Engineer: The target is the SPP1 gp16-like head completion protein: MSRRSVHSAIDRLGKEIDVLIEAKVGSDEFNNPEYQWIQSHTTRCVRTYPNRNTELNNRGGPRKQDHPVFLFGRDDAPDSNARIRYDGTLYELESPTVYDTHVAIFGKLVTETE

The starting antibody Fv, numbered sequentially along each chain, is: VH: QVQLQESGPGLVKPSETLSLTCTVSGFSLSDVTVHWVRQAPGKGLEWLGVISTEGGNMYNTPFTSRLTISVDTSKNQFSLKLSSVTAADTAVYYCARLEPRFDLHWGQGTLVTVSS VL: EIVLTQSPDFQSVTPKEKVTITCRASQSVPRNLHWYQQKPDQSPKLLIKHISELESGIPSRFSGSGSGTDFTLTINSLEAEDAATYYCQQDSNALWTFGQGTKLEIK

Structure prediction before any mutation:
């Protein structure tokens, strides 16, 4: 399967999302840099939940949602230290796996709110 | 409707500090960034930097020593200060509001002339 | 830093002609490449975002294409009102860069 064929599928089925990166706000009194997340750019991804498919998860009672996996075209993937906003929800990106046609990245829900 | 209004002194003397404000109106300032761009007469567009409503910022490399961009969300104001100006800093200065999915709104620009 | 180089710098064109402006990036820019039109004494106007997405209210004679490092703005059947300076721009990692501009004038 060509890289363009998978890229076209993500373009067709995916959602526009915002990528956030850290930007320096200033320094604290000890000259340590302080950072905040700012919008960097927009790209496209598919959100998947590969861990939702088991009847075994139903036996343990309610649990918090498993980490989603986001699929990006090979050239569209954010850096591993980025965050994304998907449908208003913030995720930290971690553990990227690079395939020939795409990159799969785990999303960890950001639970701290302003 | 999103509206942006730049304001500033029009004329600044060499070696002094150029100060501009951009007042942003509209209902929501969350999840936005404001970019500053300038354009010298007859020249192209030059990006200066970006700031979020929470104060996180990045500057174009040539300006890191002279440029300060700030925000006061209680007044819906974004400010730019450029120190030690020369005639090369004469330009129309724009602010631009960027919202998610590259939804972009430009101010009308304000001319700043650096002259003795 | 990603440098954008436009070609040509200037072009004198006849109405109804097809016009092509190119933008070459010093590094690959997957989809974060945009095109602007600027008329004298006006703010830049976004025409096309993300390579080929036409902004609302922009005439369909404008189109964008390209990938990797090579991008093209095309104006099919130029109108007199299209006399302007055109810029490409990229926004990787919140950092913007602009091409140097292409000025179109009507013969």
């Amino acid at each position: 399967m060509s890289r363009r064929s998978v890229h076209s599928a993500i373009d067709r089925l995916g959602k526009e999302i915002d990528v956030l990166i850290e930007a320096k706000v200033g320094s604290d009194e000890f000259n340590n840099p302080e950072y905040q997340w700012i919008q960097s750019h927009t790209t496209r991804c598919v959100r998947t939940y590969p861990n939702r498919n088991t009847e075994l998860n139903n036996r343990g009672g309610p649990r918090k949602q498993d980490h989603p996996v986001f699929l990006f075209g090979r050239d569209d993937a954010p850096d591993s230290n980025a965050r994304i906003r998907y449908d208003g929800t913030l995720y930290e990106l971690e553990s990227p796996t690079v395939y020939d046609t795409h990159v799969a990245i785990f999303g960890k829900l950001v639970t701290e709110t302003e | 409707q999103v509206q942006l209004q730049e304001s500033g002194p029009g004329l600044v003397k060499p070696s002094e500090t150029l100060s501009l404000t951009c007042t942003v109106s509209g209902f929501s300032l969350s999840d936005v960034t404001v970019h500053w761009v300038r354009q010298a007469p007859g020249k192209g567009l030059e990006w200066l930097g970006v700031i979020s409503t929470e104060g996180g910022n990045m500057y174009n490399t040539p300006f890191t020593s002279r440029l300060t961009i700030s925000v006061d969300t209680s007044k819906n104001q974004f400010s730019l200060k450029l120190s030690s100006v020369t005639a090369a800093d004469t330009a129309v200065y724009y602010c631009a509001r960027l919202e998610p999915r590259f939804d972009l709104h430009w101010g009308q620009g304000t001319l700043v002339t650096v002259s003795s | 830093e990603i440098v954008l180089t436009q070609s040509p710098d200037f072009q004198s064109v006849t109405p109804k002609e097809k016009v092509t402006i190119t933008c070459r990036a010093s590094q690959s820019v997957p989809r974060n490449l945009h095109w602007y039109q600027q008329k004298p004494d006006q703010s830049p106007k976004l025409l096309i975002k993300h390579i080929s997405e036409l902004e609302s209210g922009i005439p369909s004679r404008f189109s964008g294409s390209g990938s990797g490092t090579d991008f093209t703005l095309t104006i099919n059947s130029l109108e007199a009102e299209d006399a302007a300076t055109y810029y490409c721009q990229q926004d990787s990692n919140a950092l913007w860069t602009f091409g140097q501009g292409t000025k179109l004038e009507i013969k």

Analyst: All structures and outcomes here are computed predictions, untested by experiment.

Engineer: Which binds more tightly, the VH R101L variant in CDR-H3 or the starting design?

Analyst: The variant is predicted to, and becomes the reference. Leucine keeps arginine's packing against target E16 and its backbone hydrogen bond to target D18, and also reaches target I17. Despite the acidic neighbours, arginine forms no salt bridge, so its charge may be poorly used here.

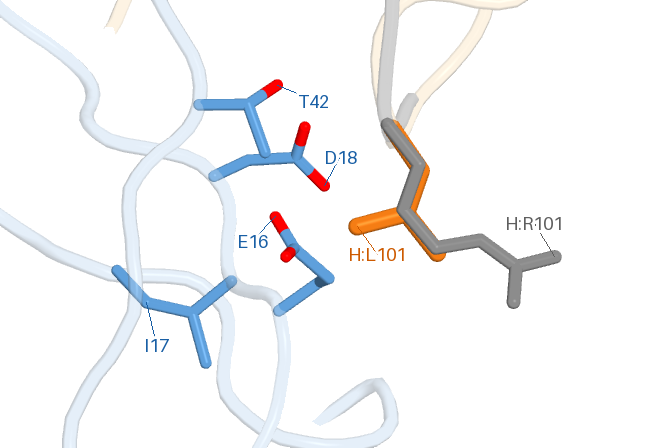
VH R101L beside target E16, I17 and D18, with the old side chain gray, the new one orange and target residues blue. Dashes in these pictures mark polar contacts in a single prediction; the description keeps to bonds found in a majority of the models.

Engineer: Is VL P30N+R31E, in CDR-L1, going to bind worse?

Analyst: Yes, worse in the model, so the reference stays. VL N30 hydrogen-bonds to the backbone of target D75, where proline packs, but VL E31 loses arginine's salt bridges to target D11 and D76. Charge reversal is a plausible cause, though the pair doesn't isolate it.

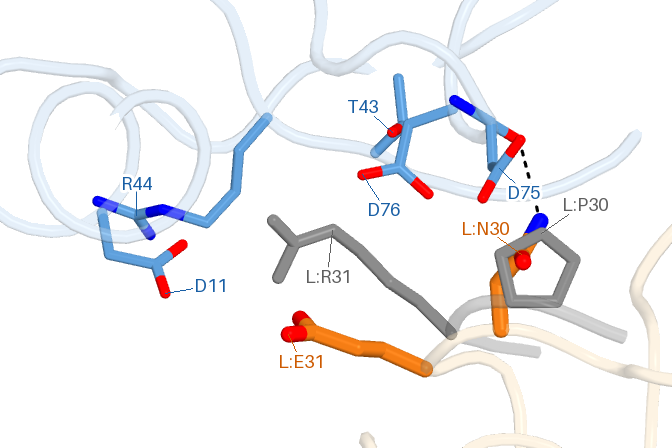
VL P30N+R31E with target D11, R44, D75 and D76.

Engineer: Is VH N57T + VL P30G likely to hurt the interaction?

Analyst: No, it is predicted to help, and both substitutions carry forward. In CDR-H2, threonine preserves the main-chain hydrogen bond with target K24. Glycine gives up proline's packing on target D75, while VL S28 gains a hydrogen bond to that residue and the VL R31 backbone bonds to target D76. CDR-L1 may settle better, but neither substitution can take sole credit.

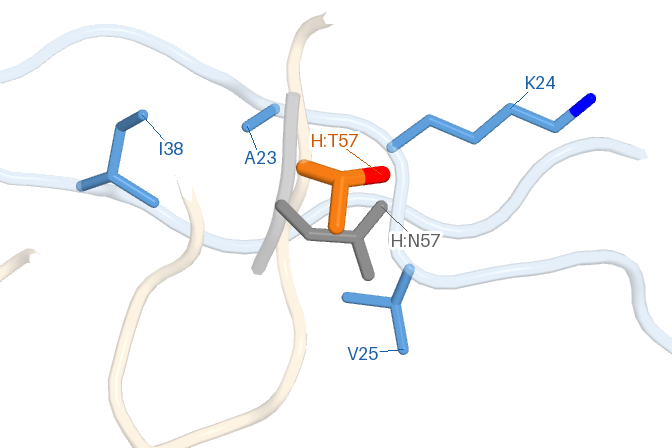
VH N57T with target A23, K24 and V25.

Engineer: Compare VL I51V+D91T with the reference: which binds more tightly?

Analyst: The reference, by prediction. VL position 51, in CDR-L2, has no stable target contact either way, and VL 91, in CDR-L3, only grazes target S40 and H41. Elsewhere, VL R31 switches its salt bridge from target D11 to E16, and VL S28 loses its hydrogen bond, suggesting an indirect effect.

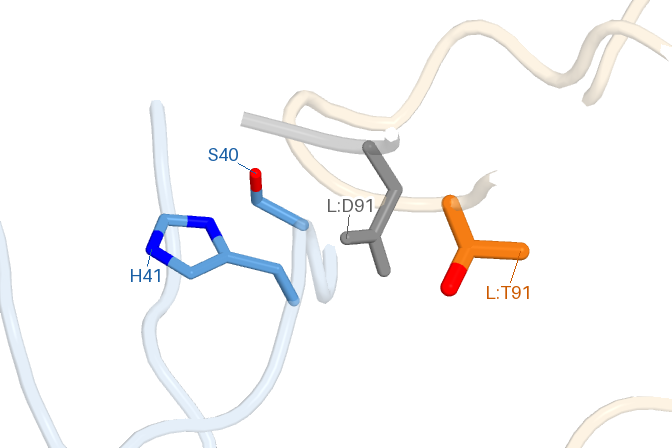
VL D91T with target S40 and H41.

Engineer: Will VL E53A+A94K bind worse?

Analyst: No, about equally in the model, so the reference stands. Alanine in CDR-L2 removes a negative charge near target E16. Lysine in CDR-L3 still rests against target I21 but loses the packing and backbone hydrogen bond with target S40. A gain and a loss may be cancelling.

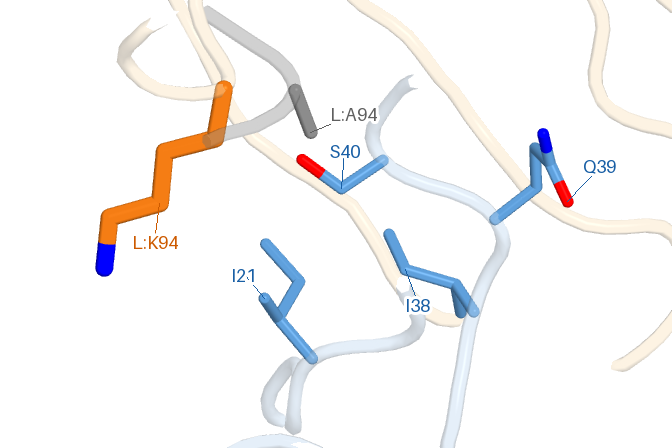
VL A94K with target I21 and S40.

Engineer: Is VL R31A likely to hurt?

Analyst: Yes, predicted binding is far worse. Alanine keeps the backbone hydrogen bond to target D76 but loses the salt bridge to target D11 and the packing against target T43, R44 and D76. Arginine's reach and charge apparently outweigh any repulsion from target R44.

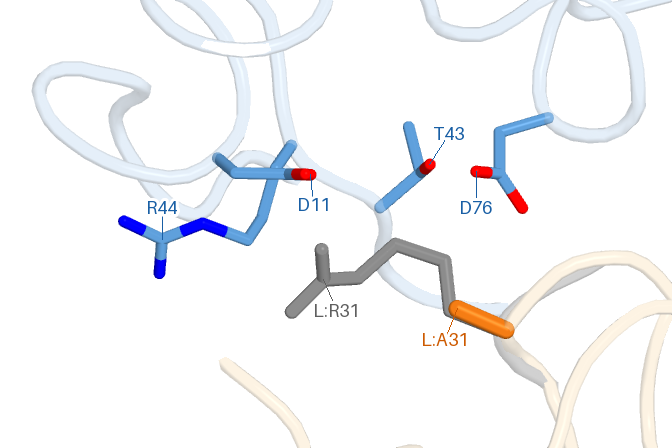
VL R31A with target D11, T43, R44 and D76.

Engineer: Which binds more tightly, VH V50W in CDR-H2 or the reference?

Analyst: The reference, by a large predicted margin. Tryptophan packs against target I38, which valine only brushes, but the antibody shifts, losing contacts from VH to target I21, K24 and Q39. The ring seems too bulky for this space.

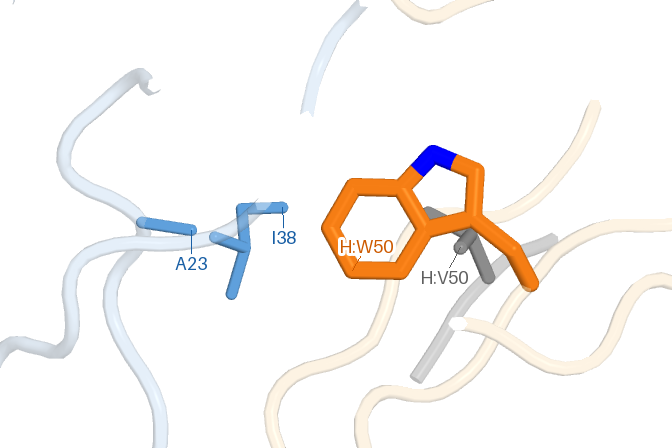
VH V50W with target A23 and I38.

Engineer: Is VL N93Y, in CDR-L3, going to bind worse?

Analyst: Yes, the prediction is far worse. Asparagine hydrogen-bonds to target D79, and its backbone to target H41. Tyrosine keeps neither bond and only skims the surface, so a compact polar residue appears to fit better.

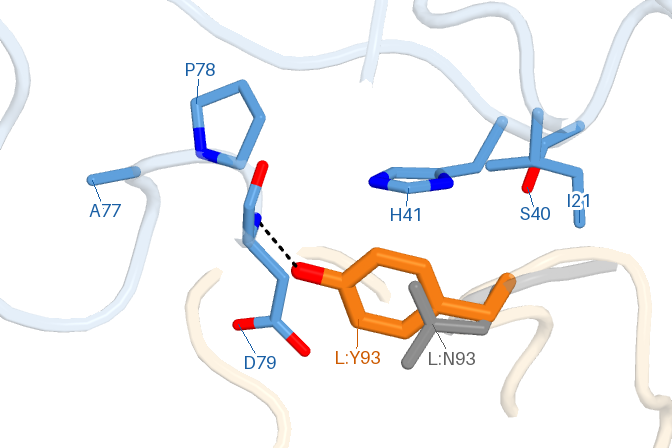
VL N93Y with target I21, S40, H41 and D79.

Engineer: Would VH G56F, in CDR-H2, hurt the interaction?

Analyst: Yes, it is expected to. Phenylalanine lies against hydrophobic target A23, V25 and I38, but glycine's backbone hydrogen bond to target Q36 disappears, as does the bond between VH T57 and target K24. Glycine may permit a loop shape worth more than the added packing.

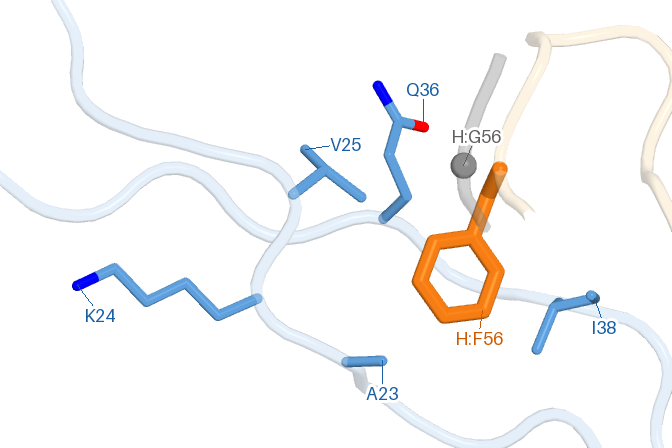
VH G56F with target A23, K24, V25, Q36 and I38.

Engineer: Compare VL G30D+R31S with the reference: which binds more tightly?

Analyst: The reference is predicted to, by far. The variant cannot be placed reliably on the target, so its contacts are unknown. Removing arginine while adding an acid near target D75 and D76 plausibly spoils the charge match.

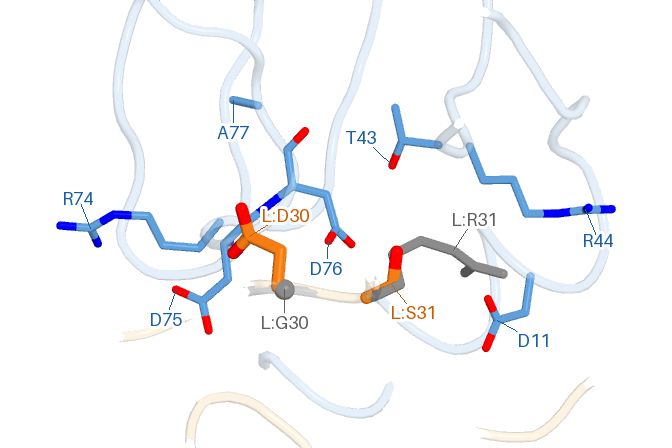
VL G30D+R31S laid onto the reference pose, with target D11, R44, D75 and D76.

Engineer: Will VH L101A bind worse?

Analyst: No, about equally by prediction, and leucine stays. Alanine loses the packing against target E16 and I17 but retains the backbone bond to target D18. Leucine's earlier advantage may therefore owe more to removing arginine than to hydrophobic contact.

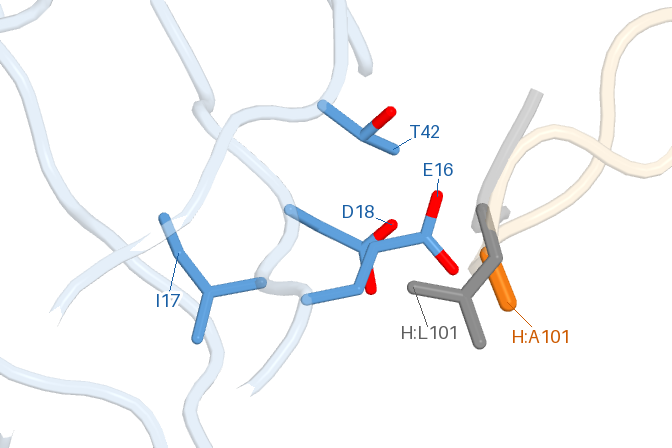
VH L101A with target E16, I17 and D18.

Engineer: Is VH F102M, next along CDR-H3, likely to hurt?

Analyst: No, predicted binding stays about the same, and phenylalanine is kept. Its backbone hydrogen bond to target T42 is absent with methionine, which sits loosely by target E16, D18 and T42. That bond seems dispensable, or its loss is offset.

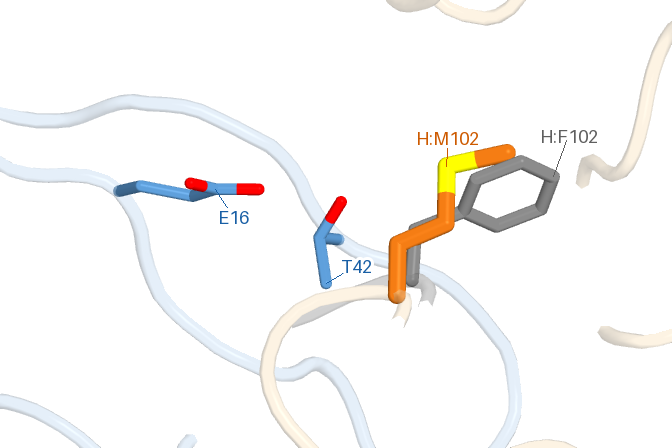
VH F102M with target E16 and T42.

Engineer: Which binds more tightly, VL H50Q in CDR-L2 or the reference?

Analyst: The reference does, in the model. Both residues hydrogen-bond to the backbone of target T42, but only histidine also packs against it. The flat ring probably offers a fit that flexible glutamine cannot.

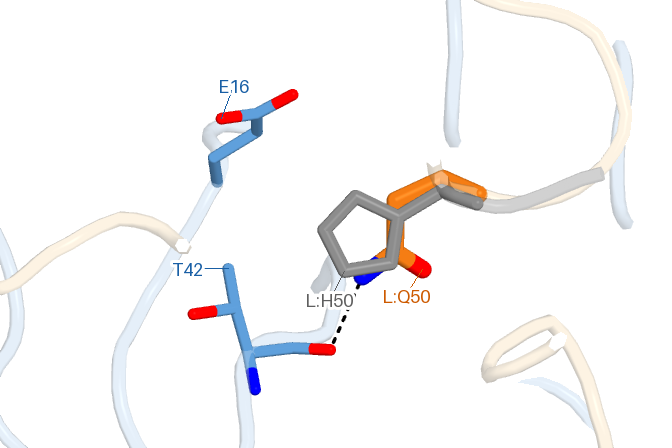
VL H50Q with target E16 and T42.

Engineer: Is VH T33V, in CDR-H1, going to bind worse?

Analyst: No, they are predicted to bind about equally, so threonine remains. These similarly shaped side chains both rest against target Q39, suggesting that the hydroxyl adds little.

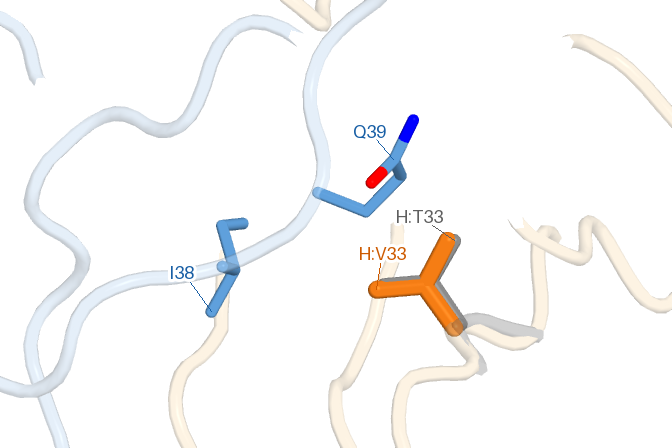
VH T33V with target I38 and Q39.

Engineer: Is VL S92R, in CDR-L3, likely to hurt?

Analyst: No, it is predicted to help, and becomes the reference. Serine hardly reaches target H41, whereas arginine hydrogen-bonds to it and to the backbone of target D75 and A77. VL N32 also gains a bond to the backbone of target T42. Arginine's length and hydrogen-bond donors seem well suited to the carbonyls of the target's acidic loop.

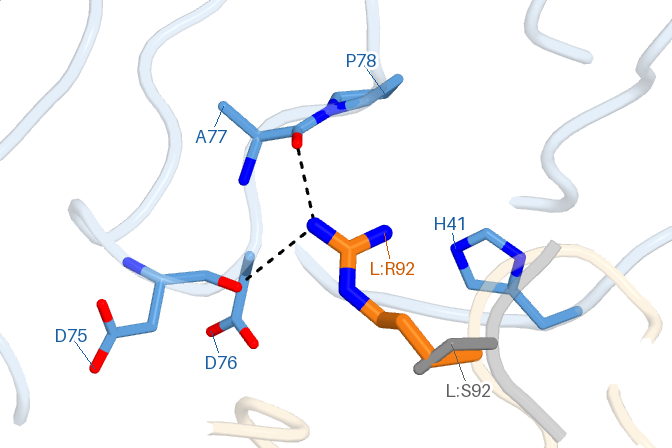
VL S92R with target H41, D75, D76 and A77.

Engineer: Compare VL D91T alone with this reference: which binds more tightly?

Analyst: The reference is predicted to. Either residue only brushes target S40 and H41, so direct contacts don't explain it. VL R31 loses its packing on target T43, hinting that aspartate helps organize the neighbouring loops.

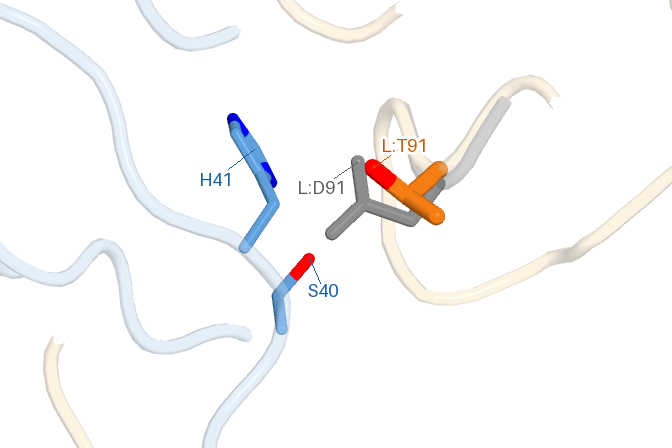
VL D91T with target S40 and H41.

Engineer: Will VH P100G + VL L95Q bind worse?

Analyst: No, about equally in the model, and neither is adopted. In CDR-H3, proline lightly touches target D18, Q39 and R85, and glycine just target D18 and Q39. VL position 95, in CDR-L3, has no lasting target contact either way, so little direct interaction seems at stake.

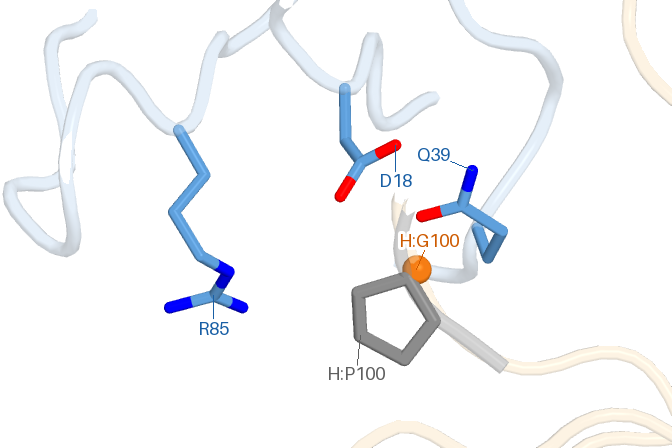
VH P100G with target D18, Q39 and R85.

Engineer: Would VL N32R, in CDR-L1, hurt the interaction?

Analyst: Yes, the predicted loss is large. Arginine still packs against target H41, but hydrogen-bonds to the target backbone at D75 instead of T42. VL R31 loses its salt bridge to target D76 and its packing on target T43, and VL S28 no longer packs against target D75. The longer side chain may crowd its neighbours.

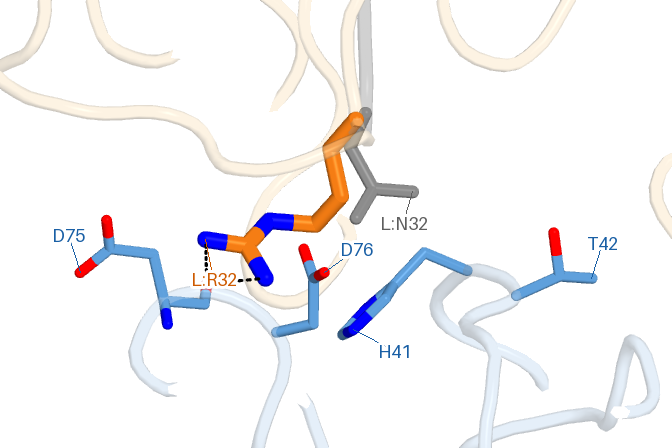
VL N32R with target H41, T42, D75 and D76.

Engineer: Which design is best overall?

Analyst: The one carrying VH N57T+R101L and VL P30G+S92R, predicted to bind far better than the start: VH: QVQLQESGPGLVKPSETLSLTCTVSGFSLSDVTVHWVRQAPGKGLEWLGVISTEGGTMYNTPFTSRLTISVDTSKNQFSLKLSSVTAADTAVYYCARLEPLFDLHWGQGTLVTVSS VL: EIVLTQSPDFQSVTPKEKVTITCRASQSVGRNLHWYQQKPDQSPKLLIKHISELESGIPSRFSGSGSGTDFTLTINSLEAEDAATYYCQQDRNALWTFGQGTKLEIK

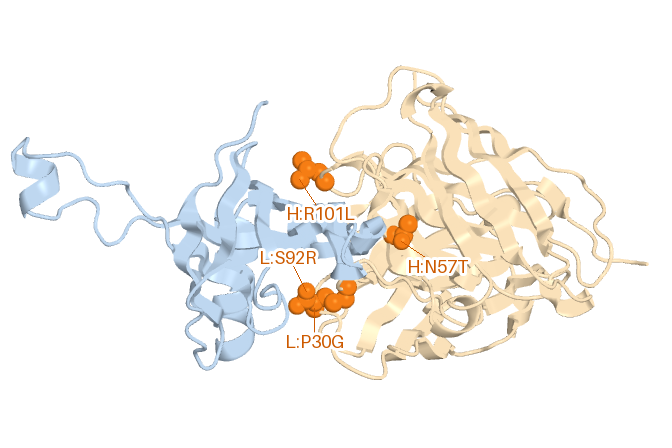
The final complex, with the target pale blue, the binder pale orange and side chains that differ from the start as orange spheres.

Engineer: What does this target want from a binder?

Analyst: The predictions favor a polar VL surface. Arginine at VL 31 pairs with target D11 and D76, and arginine at VL 92 reaches target H41 and the backbone of target D75 and A77. Asparagines at VL 32 and 93 and histidine at VL 50 suit the region of target H41, T42 and D79. Aspartate is preferred over threonine at VL 91, despite little contact.

In VH, they favor valine over tryptophan at 50, glycine at 56 with the nearby backbone bonds intact, and an uncharged residue such as leucine or alanine at 101. VH 33 and 102 tolerate conservative substitutions. They disfavor removing VL R31 or forcing large side chains into VH 50, VH 56, VL 32 or VL 93, where added bulk costs existing hydrogen bonds.